Scientist: The target is a land plant protein with a ribosomal protein eL8/eL30/eS12/Gadd45 domain. The site is a helical patch on its surface, and the binder is a 69-residue minibinder.

Target sequence: MAPVKKAKKSTESINNRLALVMKSGKYTLGYKTVLRSLRSSKAKLVMIANNCPPLRKSEIEYYAMLAKVGVHHFSGSNVDLGTACGKYFRVCCLSIIDPGDSDIIKSMPGEQ

Starting binder: PSLAERYGRIWRRIRRSRRLRRAVRRRLAILLGLPISERELYRRMEEAESSAQAMRAFYRFLSAVVAQQ

How do they fit together?

Colleague: Every structure and binding effect here is inferred by computation, not measured. From binder helix 2, R27 reaches the target's Y31 and E59, while I30, L31 and L32 lie against a patch formed by the target's L35, R39, E59, Y62 and Y63. Binder helix 4 runs along the target's L55, E59, Y62 and M65.

Scientist: What happens with F58L, R60E and A64K together, in binder helix 4?

Colleague: This mutant is predicted to impair binding relative to the start. L58 still rests on the target's Y62, but without an aromatic ring. R60 grazes the target's S58 and E61, whereas E60 grazes only S58. K64 extends beyond alanine's contact with target L55 to reach P54 and S58. Broader contact there does not make a better design, though the mutations' effects cannot be separated.

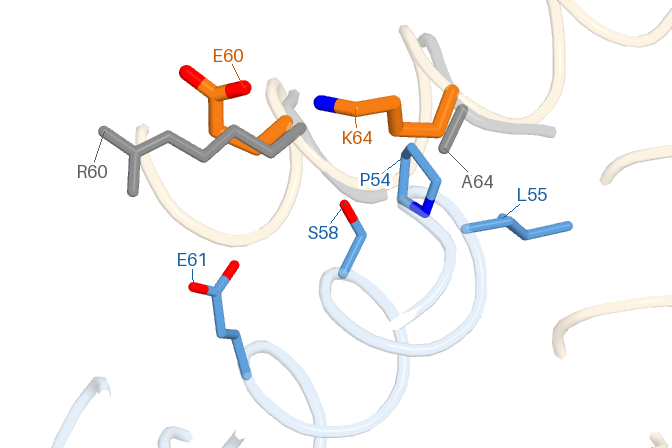
Binder mutations A64K and R60E near target P54, L55, S58 and E61, with old side chains gray, new ones orange and target residues blue. The close-ups each come from a single predicted structure, whose polar contacts are dashed; the text goes by what most predictions agree on, which may be fewer bonds.

Scientist: And L31R alone, in helix 2 of the starting binder?

Colleague: It is predicted to impair binding severely. L31 nestles among the target's L35, E59, Y62 and Y63, and its backbone hydrogen-bonds to target R39. With arginine, the binder cannot be placed reliably. A long, positive side chain probably suits neither this largely hydrophobic pocket nor the nearby R39.

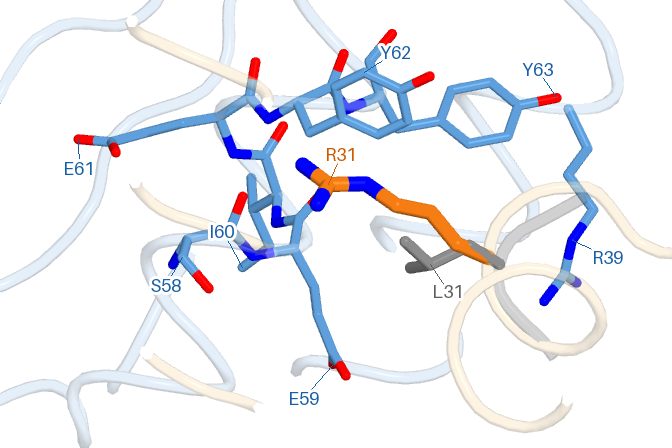
L31R, overlaid on the earlier design's pose, with target R39, E59, Y62 and Y63.

Scientist: What about I36V, in a binder loop?

Colleague: That mutation is predicted to improve binding, and it is carried forward. Valine is one carbon smaller, but neither residue has a lasting contact with the target, so the contacts do not explain the gain.

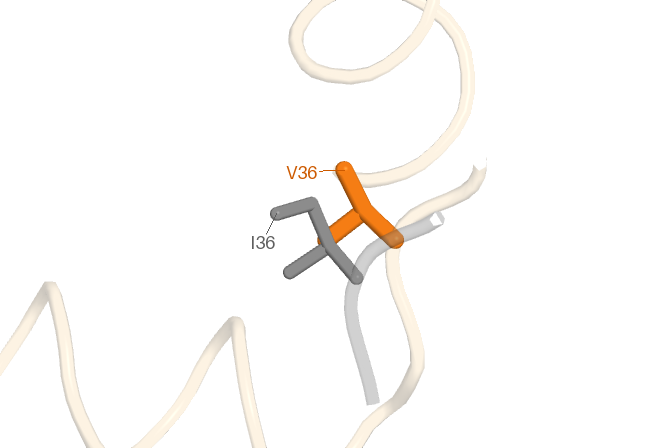
I36V in the binder, with no target residue close enough to draw.

Scientist: Suppose we add L28V, L31V and L32V in binder helix 2.

Colleague: Together they are predicted to improve binding, giving the best design so far. Position 28 loses a faint contact with target Y62. V31 gives up the target's L35 and Y62 but keeps E59, Y63 and the backbone bond to R39, and V32 still meets target Y63. Meanwhile, binder F61 gains contact with target Y62 as binder A57 loses it. The shorter side chains may let the helices settle differently, but no single valine can take the credit.

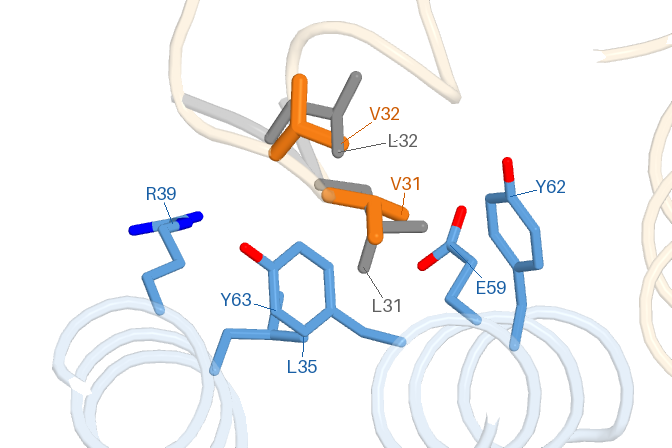
L31V and L32V beside target L35, R39, E59, Y62 and Y63.

Scientist: With those valines in the binder, how does V31I fare?

Colleague: Isoleucine is predicted to impair binding, so valine stays. Both touch the target's E59 and Y63 and bond to R39 through the backbone, but in the mutant, binder F61 loses target Y62. The extra carbon may nudge the neighboring packing out of place.

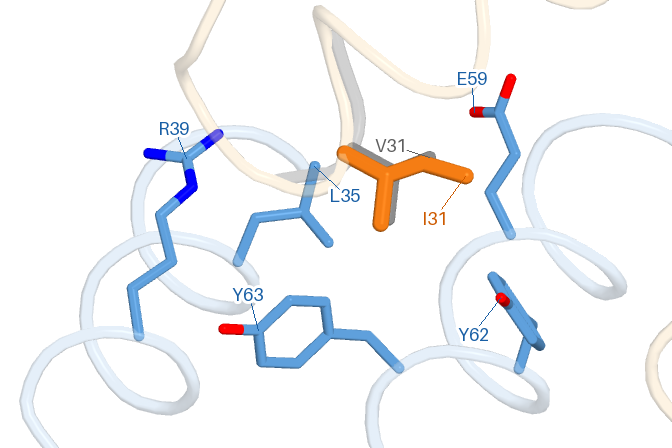
V31I among target L35, R39, E59, Y62 and Y63.

Scientist: What if the binder takes V31K, along with A54F and R60K in helix 4?

Colleague: The combination is predicted to impair binding greatly, and no dependable bound arrangement emerges. Beforehand, V31 occupies its pocket, A54 touches target M65, and R60 only skims the surface. Burying lysine's charge or crowding M65 with a ring could each be responsible.

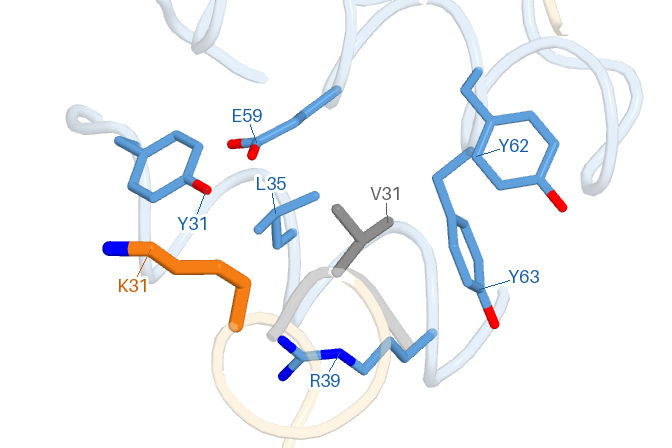
V31K, superimposed on the earlier design's pose, near target L35, R39, E59 and Y63.

Scientist: How about I30Q and V31W in binder helix 2, with Q68M in helix 4?

Colleague: These are predicted to impair binding sharply. In the best design so far, the backbones of I30 and V31 bond to target R39, and Q68 lies against target L55. The mutant's contacts are uncertain. Tryptophan seems too bulky for a place where valine beats isoleucine, although it is not the only change.

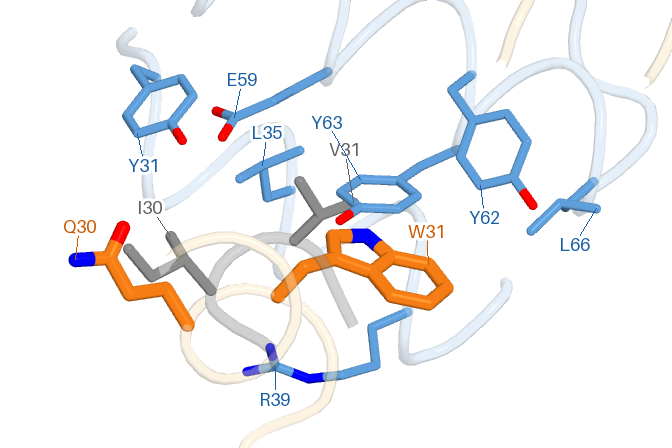
V31W and I30Q with target Y31, L35, R39, E59, Y62, Y63 and L66.

Scientist: What does R27N do, in binder helix 2?

Colleague: It is predicted to impair binding. R27 lies along the target's L55 and forms a salt bridge with E59, while asparagine merely brushes both. Being shorter and neutral, it cannot supply that charge pairing, which probably accounts for the loss.

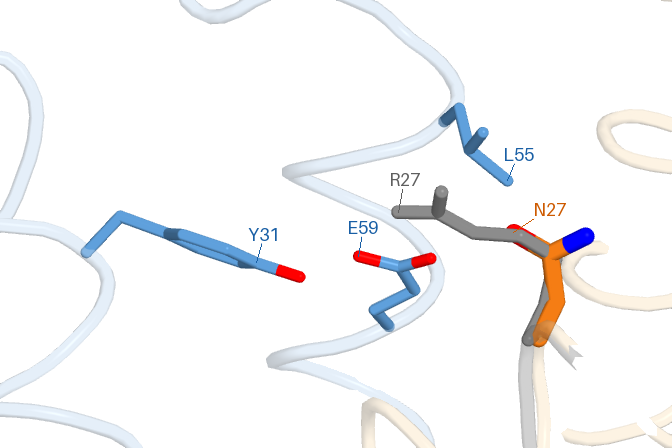
R27N near target Y31, L55 and E59.

Scientist: And the binder mutant with V32E, F61Y and Q68M?

Colleague: That set is predicted to impair binding substantially. V32 normally meets target Y63, F61 covers the target's S58, E59 and Y62, and Q68 meets target L55. Where their replacements sit is unclear. A carboxylate at 32 or a hydroxyl at 61 may be costly to bury without a polar partner.

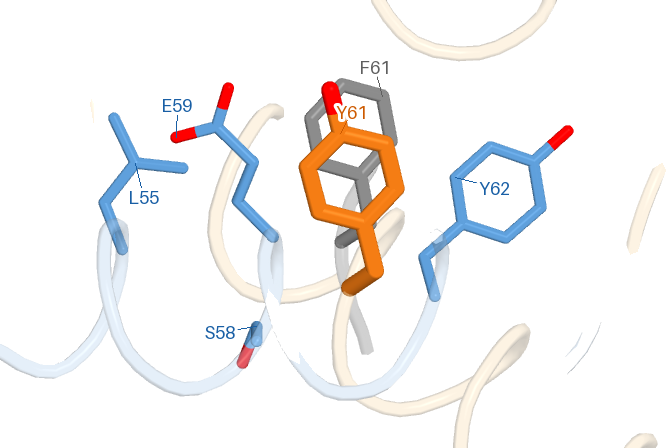
F61Y beside target L55, S58, E59 and Y62.

Scientist: Consider R44S in binder helix 3, plus A57S and F58Y in helix 4.

Colleague: They are predicted to impair binding by a wide margin, leaving the binder's position unresolved. In the best design so far, R44 hydrogen-bonds to target Y62, F58 leans on that same tyrosine, and A57 touches target M65. Serine is probably too short to replace arginine's bond, and the other mutations add hydroxyls to nonpolar contacts. Any of these could matter.

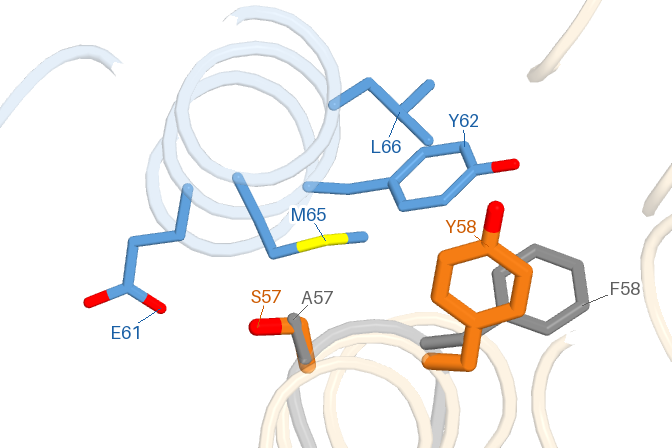
F58Y and A57S, laid over the earlier design's pose, with target E61, Y62, M65 and L66.

Scientist: What about V31H by itself in the binder?

Colleague: Histidine is predicted to impair binding severely. Valine fits against the target's E59 and Y63, whereas this mutant has no trustworthy placement. The pocket appears to prefer a compact aliphatic group to a polar ring.

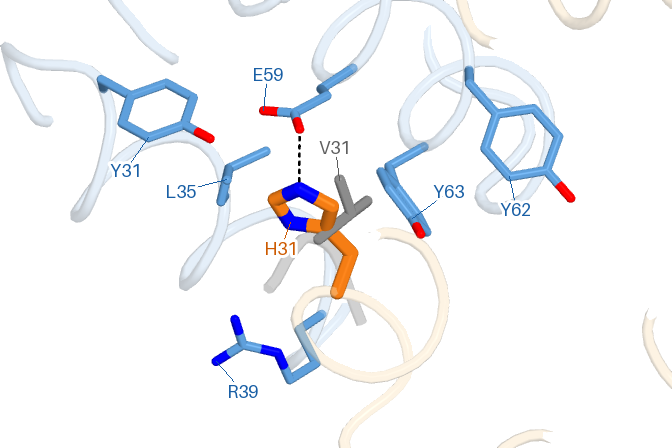
V31H among target Y31, L35, R39, E59, Y62 and Y63.

Scientist: And the binder's I30Q on its own?

Colleague: Even alone, it is predicted to impair binding greatly. Yet Q30 keeps the backbone bond to target R39 and adds a hydrogen bond to target Y31, so the contacts do not explain the result. Losing isoleucine's hydrophobic bulk may cost more than the new bond returns. This also means tryptophan cannot take all the blame for the earlier mutant containing I30Q.

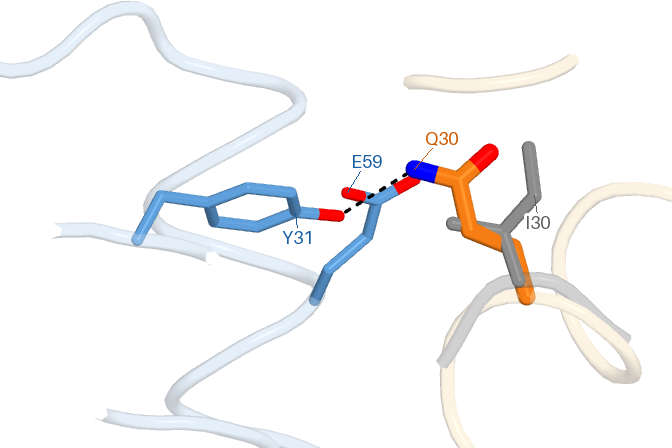
I30Q next to target Y31 and E59.

Scientist: How does W11V, in binder helix 1, compare?

Colleague: It is predicted to improve binding and joins the best design so far. Neither the large tryptophan nor the small valine consistently touches the target, and binder F61 loses its contact with target Y62. An effect on the binder's own packing is possible, but the interface offers no explanation.

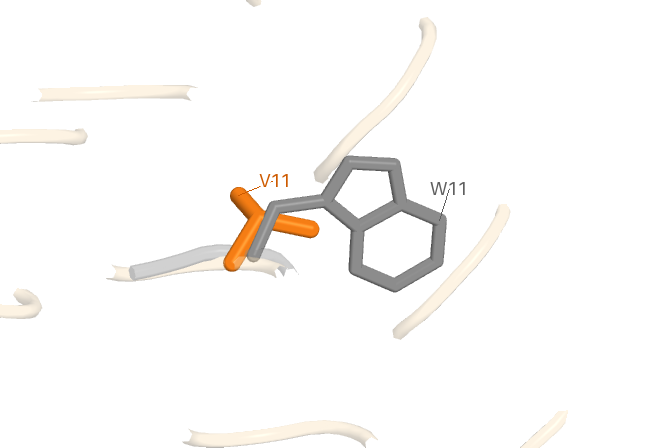
W11V in the binder, with no target residue near enough to show.

Scientist: On that background, what comes of A57I in binder helix 4?

Colleague: This mutation is predicted to impair binding drastically. Alanine's methyl group sits against target M65, and with isoleucine the modelled complex becomes unreliable. There may be too little room for a branched side chain, and isoleucine also favors helices less than alanine does.

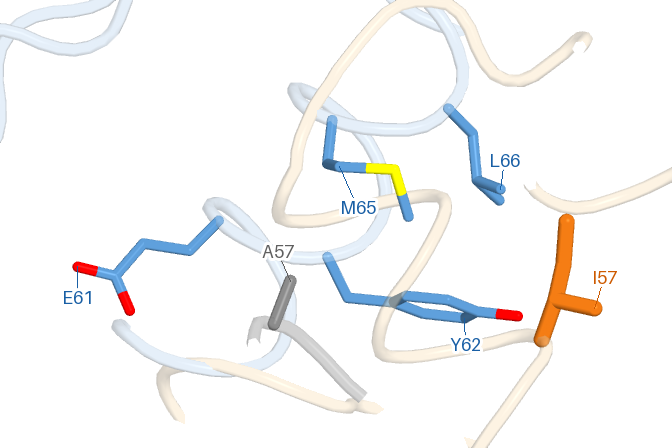
A57I, overlaid on the earlier design's pose, near target E61, Y62, M65 and L66.

Scientist: What about the binder's V31D and A57E, with G33E in the loop?

Colleague: The trio is predicted to impair binding heavily. V31 ordinarily contacts the target's E59 and Y63, G33 just reaches target R39, and A57 meets target M65. No clear arrangement replaces these contacts. The added acids may be hard to bury, or may be repelled by the target's E59 and E61.

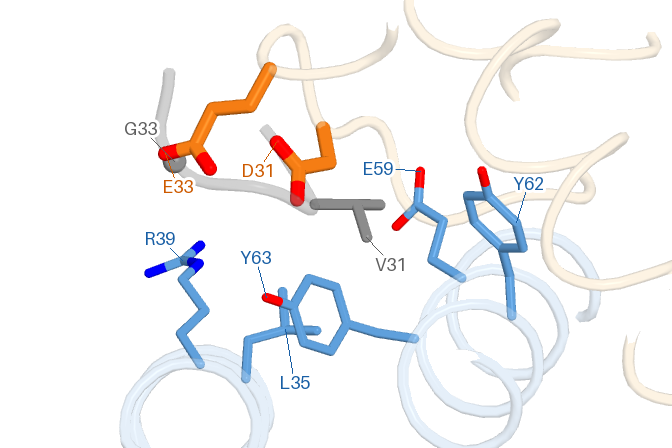
V31D and G33E with target L35, R39, E59, Y62 and Y63.

Scientist: Suppose binder helix 4 carries R60Q, F61V and A64L.

Colleague: That mutant is predicted to impair binding markedly, and its docking is uncertain. Before the change, R60 makes only glancing contact, F61 rests on the target's S58 and E59, and A64 meets target L55. Valine might leave a gap where the ring sits, while leucine might crowd L55.

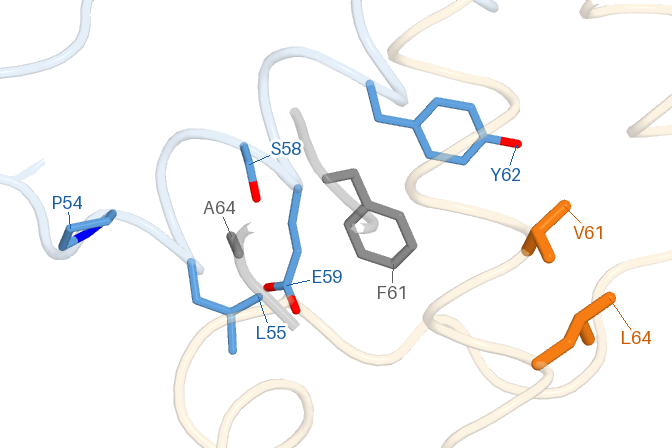
F61V and A64L beside target P54, L55, S58, E59 and Y62.

Scientist: And F58Y, F61N and A64M in the same helix?

Colleague: These are predicted to impair binding strongly. The original residues lie against the target's Y62, S58, E59 and L55, but the replacements cannot be located with confidence. Losing the nonpolar ring at 61 is a plausible cause, though the added hydroxyl at 58 and bulk at 64 could contribute.

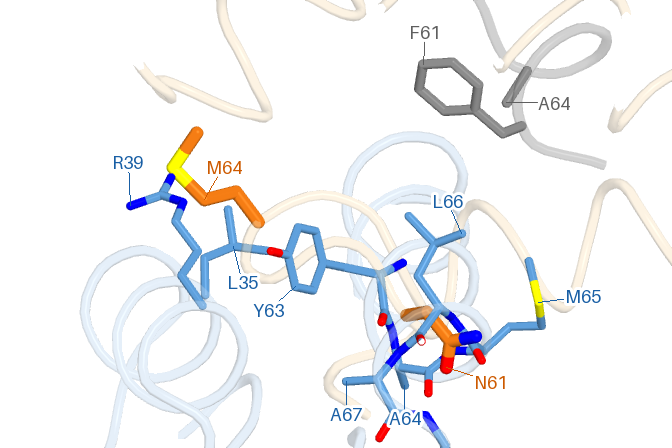
F61N and A64M with target L35, R39, Y63, M65 and L66.

Scientist: Which design ranks highest overall?

Colleague: The one carrying W11V, L28V, L31V, L32V and I36V, which together are predicted to improve binding greatly over the start. Its modelled interface is a confident one.

Its sequence is: PSLAERYGRIVRRIRRSRRLRRAVRRRVAIVVGLPVSERELYRRMEEAESSAQAMRAFYRFLSAVVAQQ

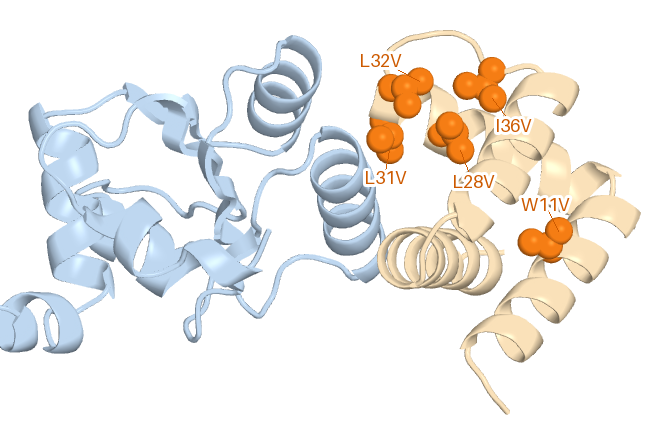
The whole final complex, with the target pale blue, the binder pale orange and side chains that differ from the start as orange spheres.

Scientist: So what does this target want from a binder?

Colleague: On binder helix 2, the predictions favor arginine at 27 to pair with target E59, isoleucine over glutamine at 30, and compact hydrophobic residues at 31 and 32 against target Y63. The backbone at 30 and 31 bonds to target R39. At 31, valine does better than isoleucine and far better than histidine, while arginine falls far below leucine.

On helices 3 and 4, the favored design holds target Y62 with R44 and F58, and target M65 with Q53, A54 and A57. Its F61 covers the target's S58 and E59, while its A64 and Q68 meet target L55. Alanine at 57 has support from a single mutation, whereas the case for phenylalanines at 58 and 61 and alanines at 54 and 64 rests on combined mutants.

Overall, the predictions favor a snug, mostly nonpolar face flanked by arginines. They argue against charge or bulk at 31, a large side chain at 57, and giving up hydrophobic character at 30 for an extra hydrogen bond.